A binder for this site on cellular retinoic acid-binding protein 1 faces a mixed surface, where oily side chains sit among charged and polar groups. Covering the oily ones releases water, which is usually favourable, but polar groups covered along with them need new partners.

Target sequence: MPADYNGRWEMVSNENFEDVMKALDIDFATRKIASHLHQTKVIVQNGDKFETNTLSTFRNYEVNFTVGEEFEEHTKGLDNRKVKTLVTWDGDKLVCVQKGEKENRGWKHWIEGDLLHLVRESVTQRCKGFYIFARKQDVSVQPQLHSCISSC

Starting minibinder, 73 residues: PRLTGRQLLTIMLLVVREEAPEYLEIVAAMANAADGKSDREQRRAARRIYRLMPRRVQRRYRRELRRAARRQQ

Backbone model:
């Protein structure tokens, strides 16, 4: 069975993401707010077509794509740049390359059981940030323990 | 150990986002203007923001400062 990205995914951990944001020249206030946000990712997948929404109390971010088809993405509310974005399959993983004026970057998604992984990378600065999201199936999901956050 | 100016500005941003999001844009601009400045200048910026905020933000900010200071010990 191909990987199924459909669903509502609640963030349960993030690590080192502020360094990636700093490498992209994202401003101090946005970096601090974003690194302390609880995020929800809602994904609708139909074959190679994806509708994705990243929700938070700060800003919502929508990006829709078809795997294999390059498009122009505006990172409004993040670093506010226009990039050429291409998502491809690597097995069951989604691999994204974003090319722009400032710096090449990207992200990867993959699923392990009920966990959705996200790595965001700054290629030039060789830094990576990590998120883990848990699939939400009902309201019985236990609150995460504070030990899931490594440091501030 | 004493909270740094960067920590004070960070806590203010998080409090304003939750308690008074209508002020978040201006507070973010003030915090960004202080980024890269000395610890003293960052503390001064945090105090300036504090004086401009409504009482609900001021009360929550003080509570969060005490919480953050305890976590450092």
């Amino acid at each position: 069975m191909p990987a199924d990205y459909n669903g509502r995914w609640e963030m349960v951990s993030n690590e080192n993401f502020e360094d990636v944001m700093k490498a992209l020249d994202i401003d101090f206030a946005t970096r601090k707010i974003a690194s302390h946000l609880h995020q929800t990712k809602v994904i609708v997948q139909n074959g190679d077509k994806f509708e994705t929404n990243t929700l938070s109390t700060f800003r919502n971010y929508e990006v829709n794509f078809t795997v294999g088809e390059e498009f122009e993405e505006h990172t409004k509310g993040l670093d506010n740049r226009k990039v050429k974005t291409l998502v491809t399959w690597d097995g069951d993983k989604l691999v994204c390359v974003q090319k722009g004026e400032k710096e090449n970057r990207g992200w990867k998604h993959w699923i392990e059981g009920d966990l959705l992984h996200l790595v965001r990378e700054s290629v030039t600065q060789r830094c990576k940030g990590f998120y883990i999201f848990a699939r939400k199936q009902d309201v019985s999901v236990q609150p995460q323990l504070h030990s899931c956050i490594s440091s501030c | 150990p004493r909270l740094t100016g960067r920590q004070l500005l960070t806590i203010m941003l998080l409090v304003v986002r939750e308690e008074a999001p209508e002020y978040l844009e201006i507070v973010a601009a003030m915090a960004n203007a202080a980024d890269g400045k000395s610890d003293r200048e960052q503390r001064r910026a945090a105090r300036r923001i504090y004086r401009l905020m409504p009482r609900r933000v001021q009360r929550r900010y003080r509570r969060e400062l005490r919480r953050a200071a305890r976590r450092q010990q």

The site spans a helix from target F28 to H36 and nearby loop residues, including D27, L37, T57 and F58. All structures and binding outcomes here come from computation, not measurement. Each variant makes one or two swaps in the working design, the best binder so far, and is compared with it.

## Variant 1: A31Y+N32W

Does A31Y+N32W favour binding or disfavour it?

Prediction: Disfavours it. In the binder's second helix, A31 rests on target F28, while N32 hydrogen-bonds to target D27 and the backbone of F28 and A29. Two large rings may crowd this spot, but the variant has no reliable pose to confirm that.

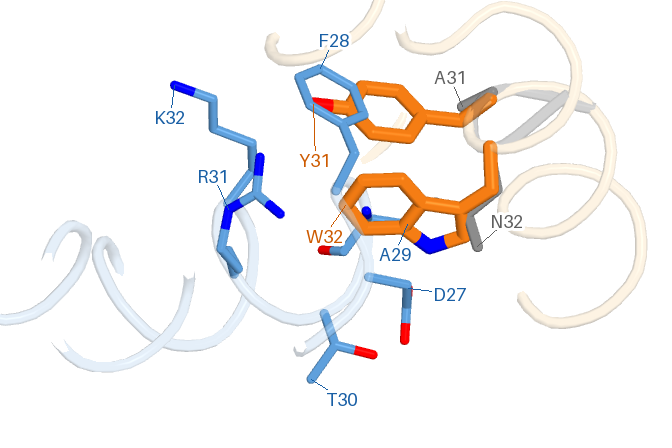
A31Y+N32W laid onto the earlier pose near target D27, F28 and A29, with old side chains gray, new ones orange and target residues blue. The close-ups each come from a single predicted structure, whose polar contacts are dashed; a bond that most other predictions lack is treated as absent in the text.

## Variant 2: R17L+D35E

Does the binder bind the target better with R17L+D35E?

Prediction: Yes, far better. In the first helix, binder R17 touches target L37 and hydrogen-bonds to T57. Leucine gives up that bond and lies against both L37 and F58, an oily pair suited to it. At binder loop position 35, the longer glutamate keeps the contact with target F28 and adds a salt bridge to R31. Either swap could explain the gain, and both enter the working design.

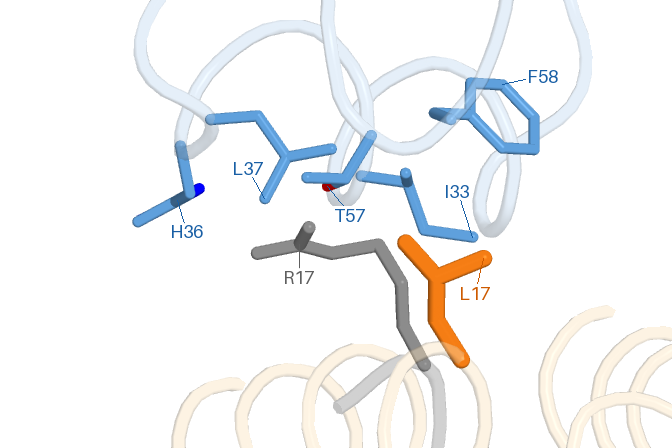
R17L beside target L37, T57 and F58.

## Variant 3: N32D

What verdict describes the binding consequence of N32D?

Prediction: Decline. The drop is large. Aspartate resembles asparagine in shape, but its side chain cannot donate a hydrogen bond. The bonds to target D27 and the F28 backbone disappear, leaving the one to the A29 backbone, and two negative charges now sit close together. This spot probably needs the neutral amide.

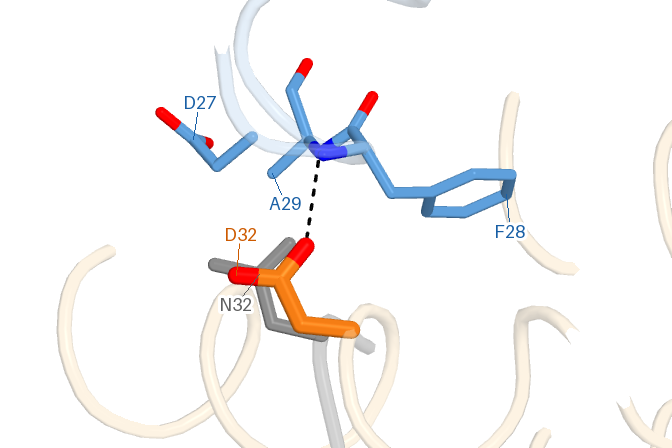
N32D next to target D27, F28 and A29.

## Variant 4: R6Q+E35N

Does R6Q+E35N hurt or help binding?

Prediction: Hurts, badly. Binder R6, in the first helix, leans on target F28 near the like charges of R31 and K32, while binder E35 pairs with target R31. The swaps remove both binder charges. Losing the salt bridge may outweigh any relief from repulsion, although the new contacts cannot be modelled with confidence.

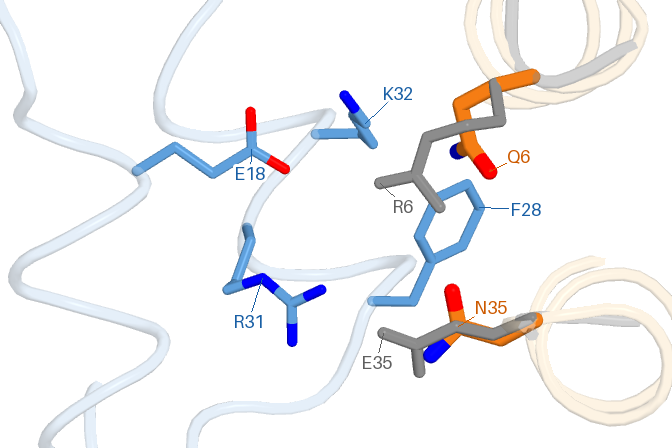
R6Q+E35N laid onto the earlier pose near target F28, R31 and K32.

## Variant 5: A28Y+E35W

In which direction does A28Y+E35W shift affinity?

Prediction: Downward; affinity likely drops steeply. Binder A28, in the second helix, only grazes target A29, and binder E35 meets target F28 and R31. Tryptophan cannot keep the salt bridge, and either rigid ring might fit poorly. With no dependable pose, the cause stays open.

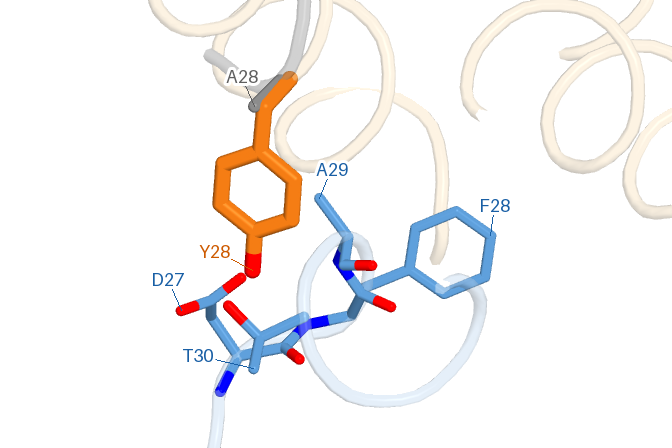
A28Y laid onto the earlier pose near target A29 and T30.

## Variant 6: L13F+A31T

Does L13F+A31T favour binding or disfavour it?

Prediction: Strongly disfavours it. Binder L13, in the first helix, nestles against target A29 and I33, and binder A31 against target F28. Both swaps add bulk where the surfaces already meet, so crowding is plausible, though the variant's placement is uncertain.

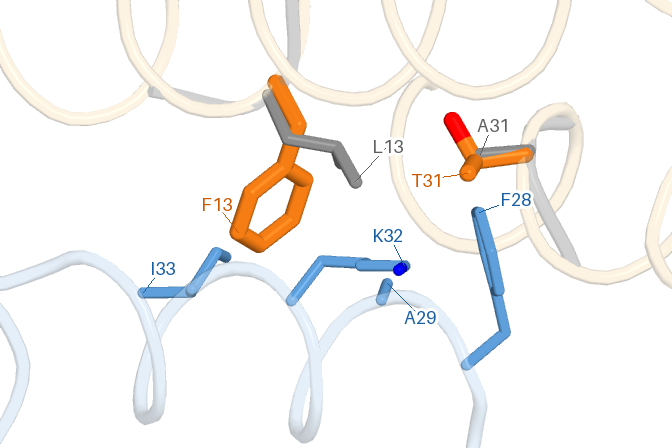
L13F+A31T laid onto the earlier pose near target F28, A29 and I33.

## Variant 7: L17F+E35A

Is binding better with L17F+E35A?

Prediction: No, far worse. Binder L17 fits against target L37 and F58, where phenylalanine offers similar oiliness in a different shape. Alanine at binder position 35 has no charge to pair with target R31. No trustworthy pose emerges, and either swap could be responsible.

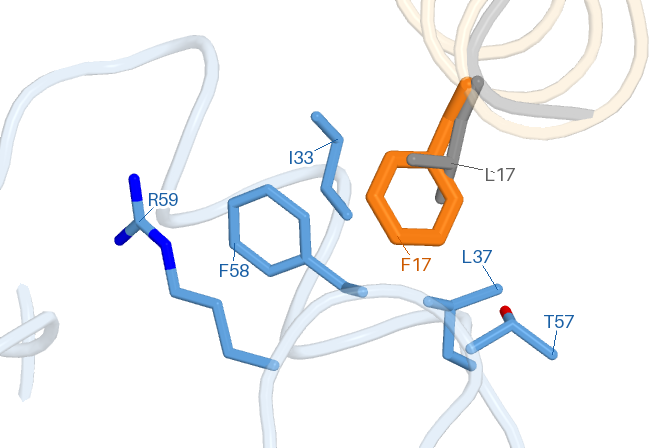
L17F laid onto the earlier pose near target L37 and F58.

## Variant 8: L14F

What does L14F mean for binding?

Prediction: Decline. Binder L14, in the first helix, touches target H36, and phenylalanine extends to K32 and I33 as well. However, binder L13 loses its own contact with target I33. The ring may gain its reach at the expense of a well-seated neighbour.

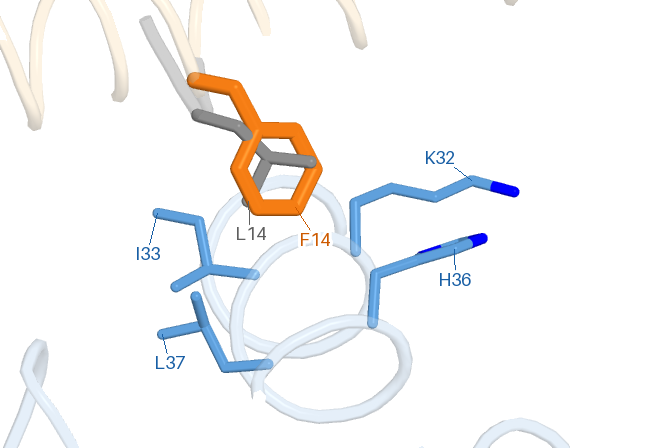
L14F among target K32, I33 and H36.

## Variant 9: T10I+N32L

Does T10I+N32L hurt or help binding?

Prediction: Hurts, severely. Binder T10, in the first helix, lies against target K32 and H36, and binder N32 hydrogen-bonds to target D27 and the adjoining backbone. Leucine's side chain cannot make those bonds, a likely cost. The variant has no reliable pose, and isoleucine's share is unknown.

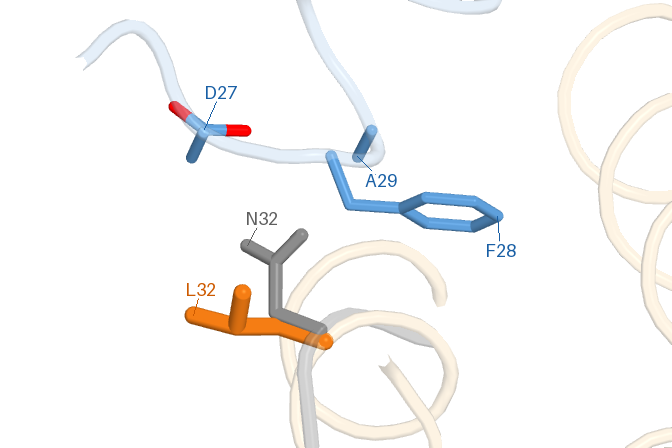
N32L laid onto the earlier pose near target D27, F28 and A29.

## Variant 10: R6E

Which way does R6E move affinity?

Prediction: Upward; affinity likely rises. Binder R6 holds a positive charge near target R31 and K32. Glutamate preserves the contact with target F28 and forms a salt bridge with K32. The gain may come from ending the repulsion, from the new pairing, or both. R6E joins the working design.

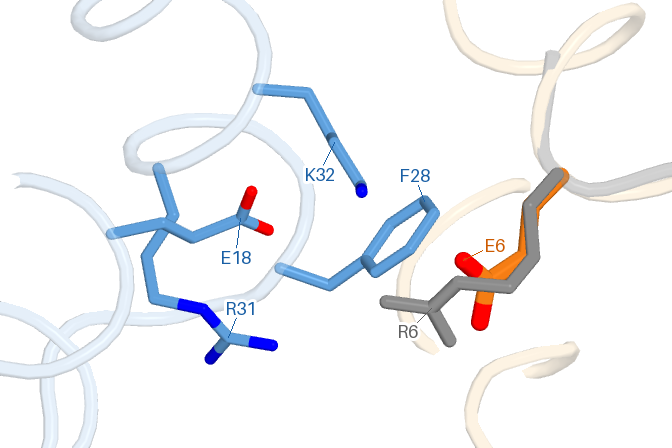
R6E beside target F28, R31 and K32.

## Variant 11: T10Y+L14F

Does T10Y+L14F favour binding or disfavour it?

Prediction: Disfavours it by a wide margin. Tyrosine at binder position 10 meets target K32 and H36, as threonine does. Binder L14 touches target I33, H36 and L37 in the current working design, but phenylalanine retains only L37. Two rings one helical turn apart may be hard to seat against the target helix.

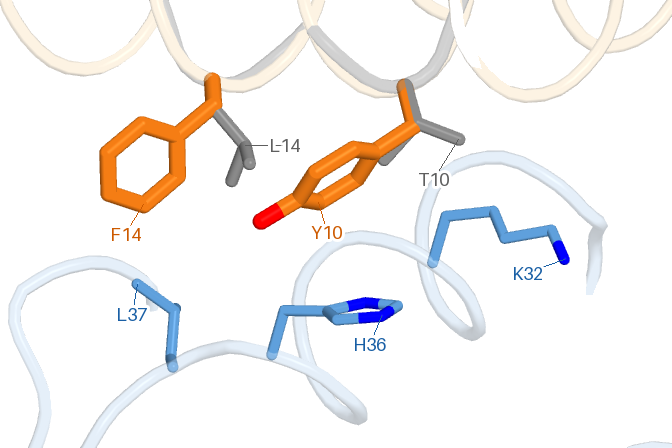
T10Y+L14F near target K32, H36 and L37, with the old binder laid onto the new pose.

## Variant 12: E6V+T10W

Does the binder hold the target better with E6V+T10W?

Prediction: No, worse. Binder position 6 loses its contact with target F28 and its salt bridge, with valine merely brushing K32. Tryptophan keeps threonine's partners, target K32 and H36. Its bulk might shift the first helix, but this pair cannot separate the two effects.

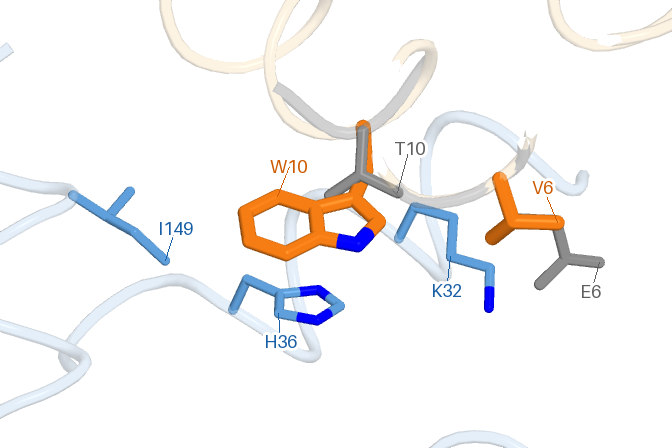
E6V+T10W near target K32 and H36, with the old binder laid onto the new pose.

## Variant 13: I26R+A28M

What verdict sums up the effect of I26R+A28M on binding?

Prediction: Improvement. Where binder A28 hardly reaches target A29, the long, flexible methionine settles against A29, T30, I33 and F58. Binder position 26, also in the second helix, makes no lasting target contact before or after. The contacts suggest that methionine fills a largely nonpolar gap, but neither swap is tested alone. Both are carried forward.

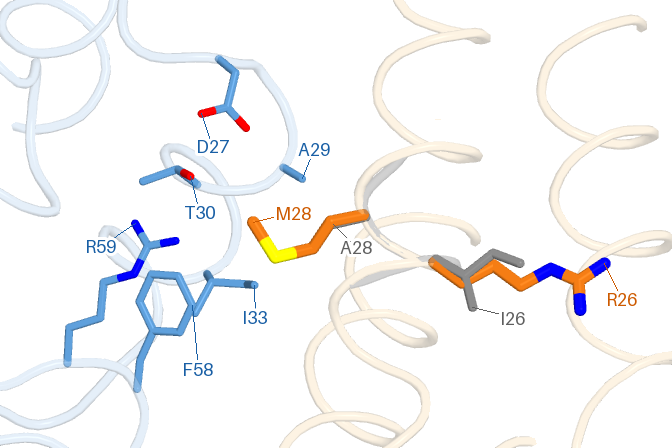
I26R+A28M with target A29, T30, I33 and F58, the old binder laid onto the new pose.

## Variant 14: T10Y+R71T

Does T10Y+R71T hurt or help binding?

Prediction: Hurts. Tyrosine again keeps threonine's contacts with target K32 and H36, and binder L14 gains one with target I33. In the fourth helix, binder position 71 loses its faint touch on target I149 and S150. A ring at position 10 is a recurring suspect, but these contacts do not clearly explain the decline.

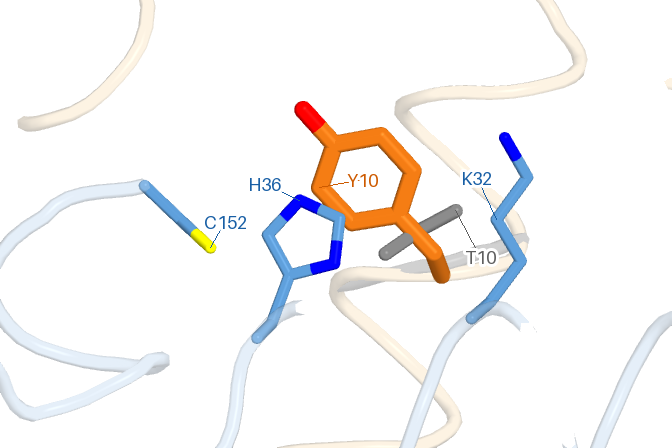
T10Y beside target K32 and H36.

## Variant 15: E6V

In which direction does E6V shift affinity?

Prediction: Neither direction; affinity is likely unchanged. Valine stays against target F28 but gives up the salt bridge to K32, and binder L14 loses contact with target I149. That bridge therefore seems dispensable, which suggests that R6E helps mainly by removing a positive charge. The working design keeps E6.

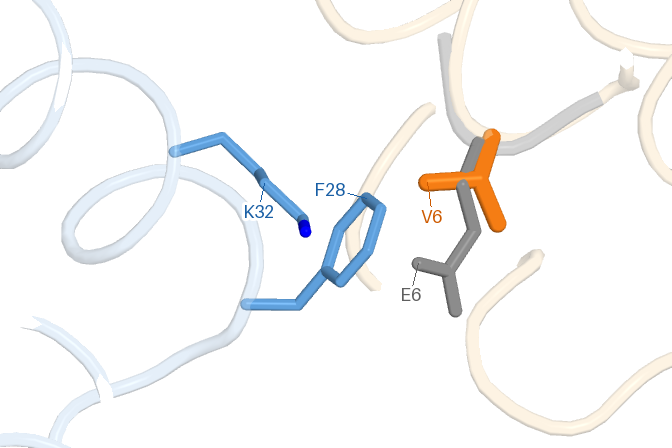
E6V beside target F28 and K32.

## Variant 16: E18D+R67D

Does E18D+R67D favour binding or disfavour it?

Prediction: Neither, it seems. Binder positions 18 and 67, in the first and fourth helices, have no persistent target contact before or after, which probably explains their tolerance. Binder L14 again parts from target I149 without evident cost. Neither swap is kept.

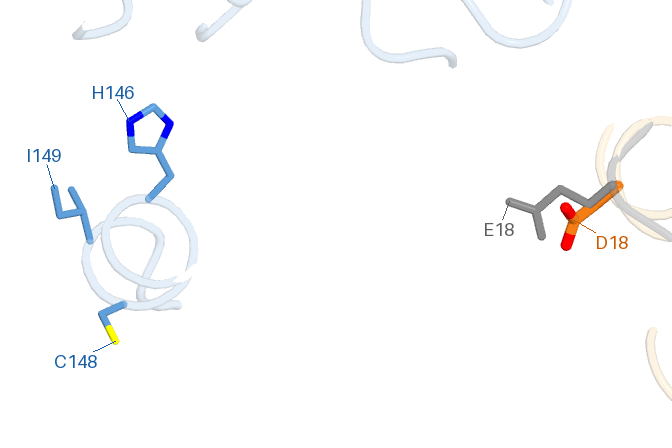
E18D with target H146, C148 and I149.

## Variant 17: R67Y

Does the binder bind better with R67Y?

Prediction: No, about the same. Binder R67 has no regular partner on the target, whereas tyrosine rests against target H146. This contact lies outside the main site and apparently adds little, so the swap is left out.

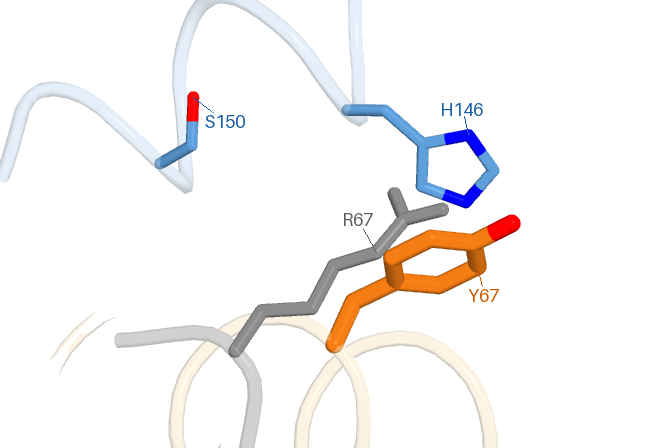
R67Y near target H146 and S150.

## The resulting design

The best design overall carries R6E+R17L+I26R+A28M+D35E. It has a confidently modelled interface and is predicted to bind far better than the start.

Final sequence: PRLTGEQLLTIMLLVVLEEAPEYLERVMAMANAAEGKSDREQRRAARRIYRLMPRRVQRRYRRELRRAARRQQ

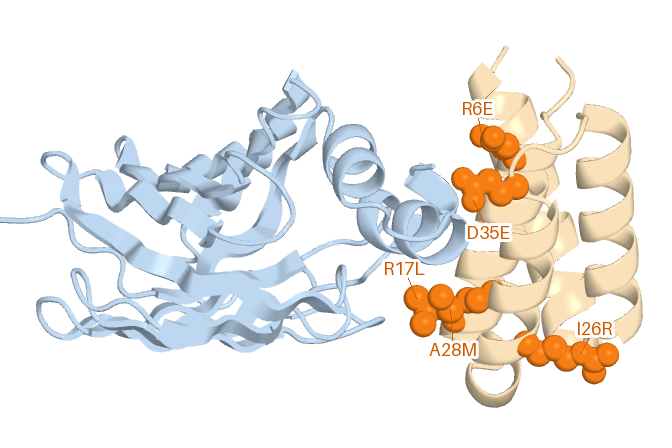
The whole final complex, with the target pale blue, the binder pale orange and the side chains that differ from the start as orange spheres.

## What this target wants

The predictions favour a nonpolar binder face built without aromatic rings. Binder L9 and the small A31 cover target F28, binder L13 meets target A29 and I33, and binder L14 meets target H36. Leucine at binder position 17 suits target L37 and F58, with binder L24 also on F58. A flexible methionine at binder position 28 reaches across target A29, T30, I33 and F58.

Around that face, they favour asparagine at binder position 32 for hydrogen bonds to target D27 and the neighbouring backbone, and a compact threonine at position 10. Glutamate at binder position 35 pairs with target R31, and every variant replacing it fares far worse, though always alongside another swap. At binder position 6, glutamate and valine do about equally well.

The predictions argue against positive charge near target R31 and K32, negative charge beside target D27, and phenylalanine at binder position 14. Rings at binder positions 10, 13, 17, 28 and 31 also look risky, although that evidence comes only from paired swaps.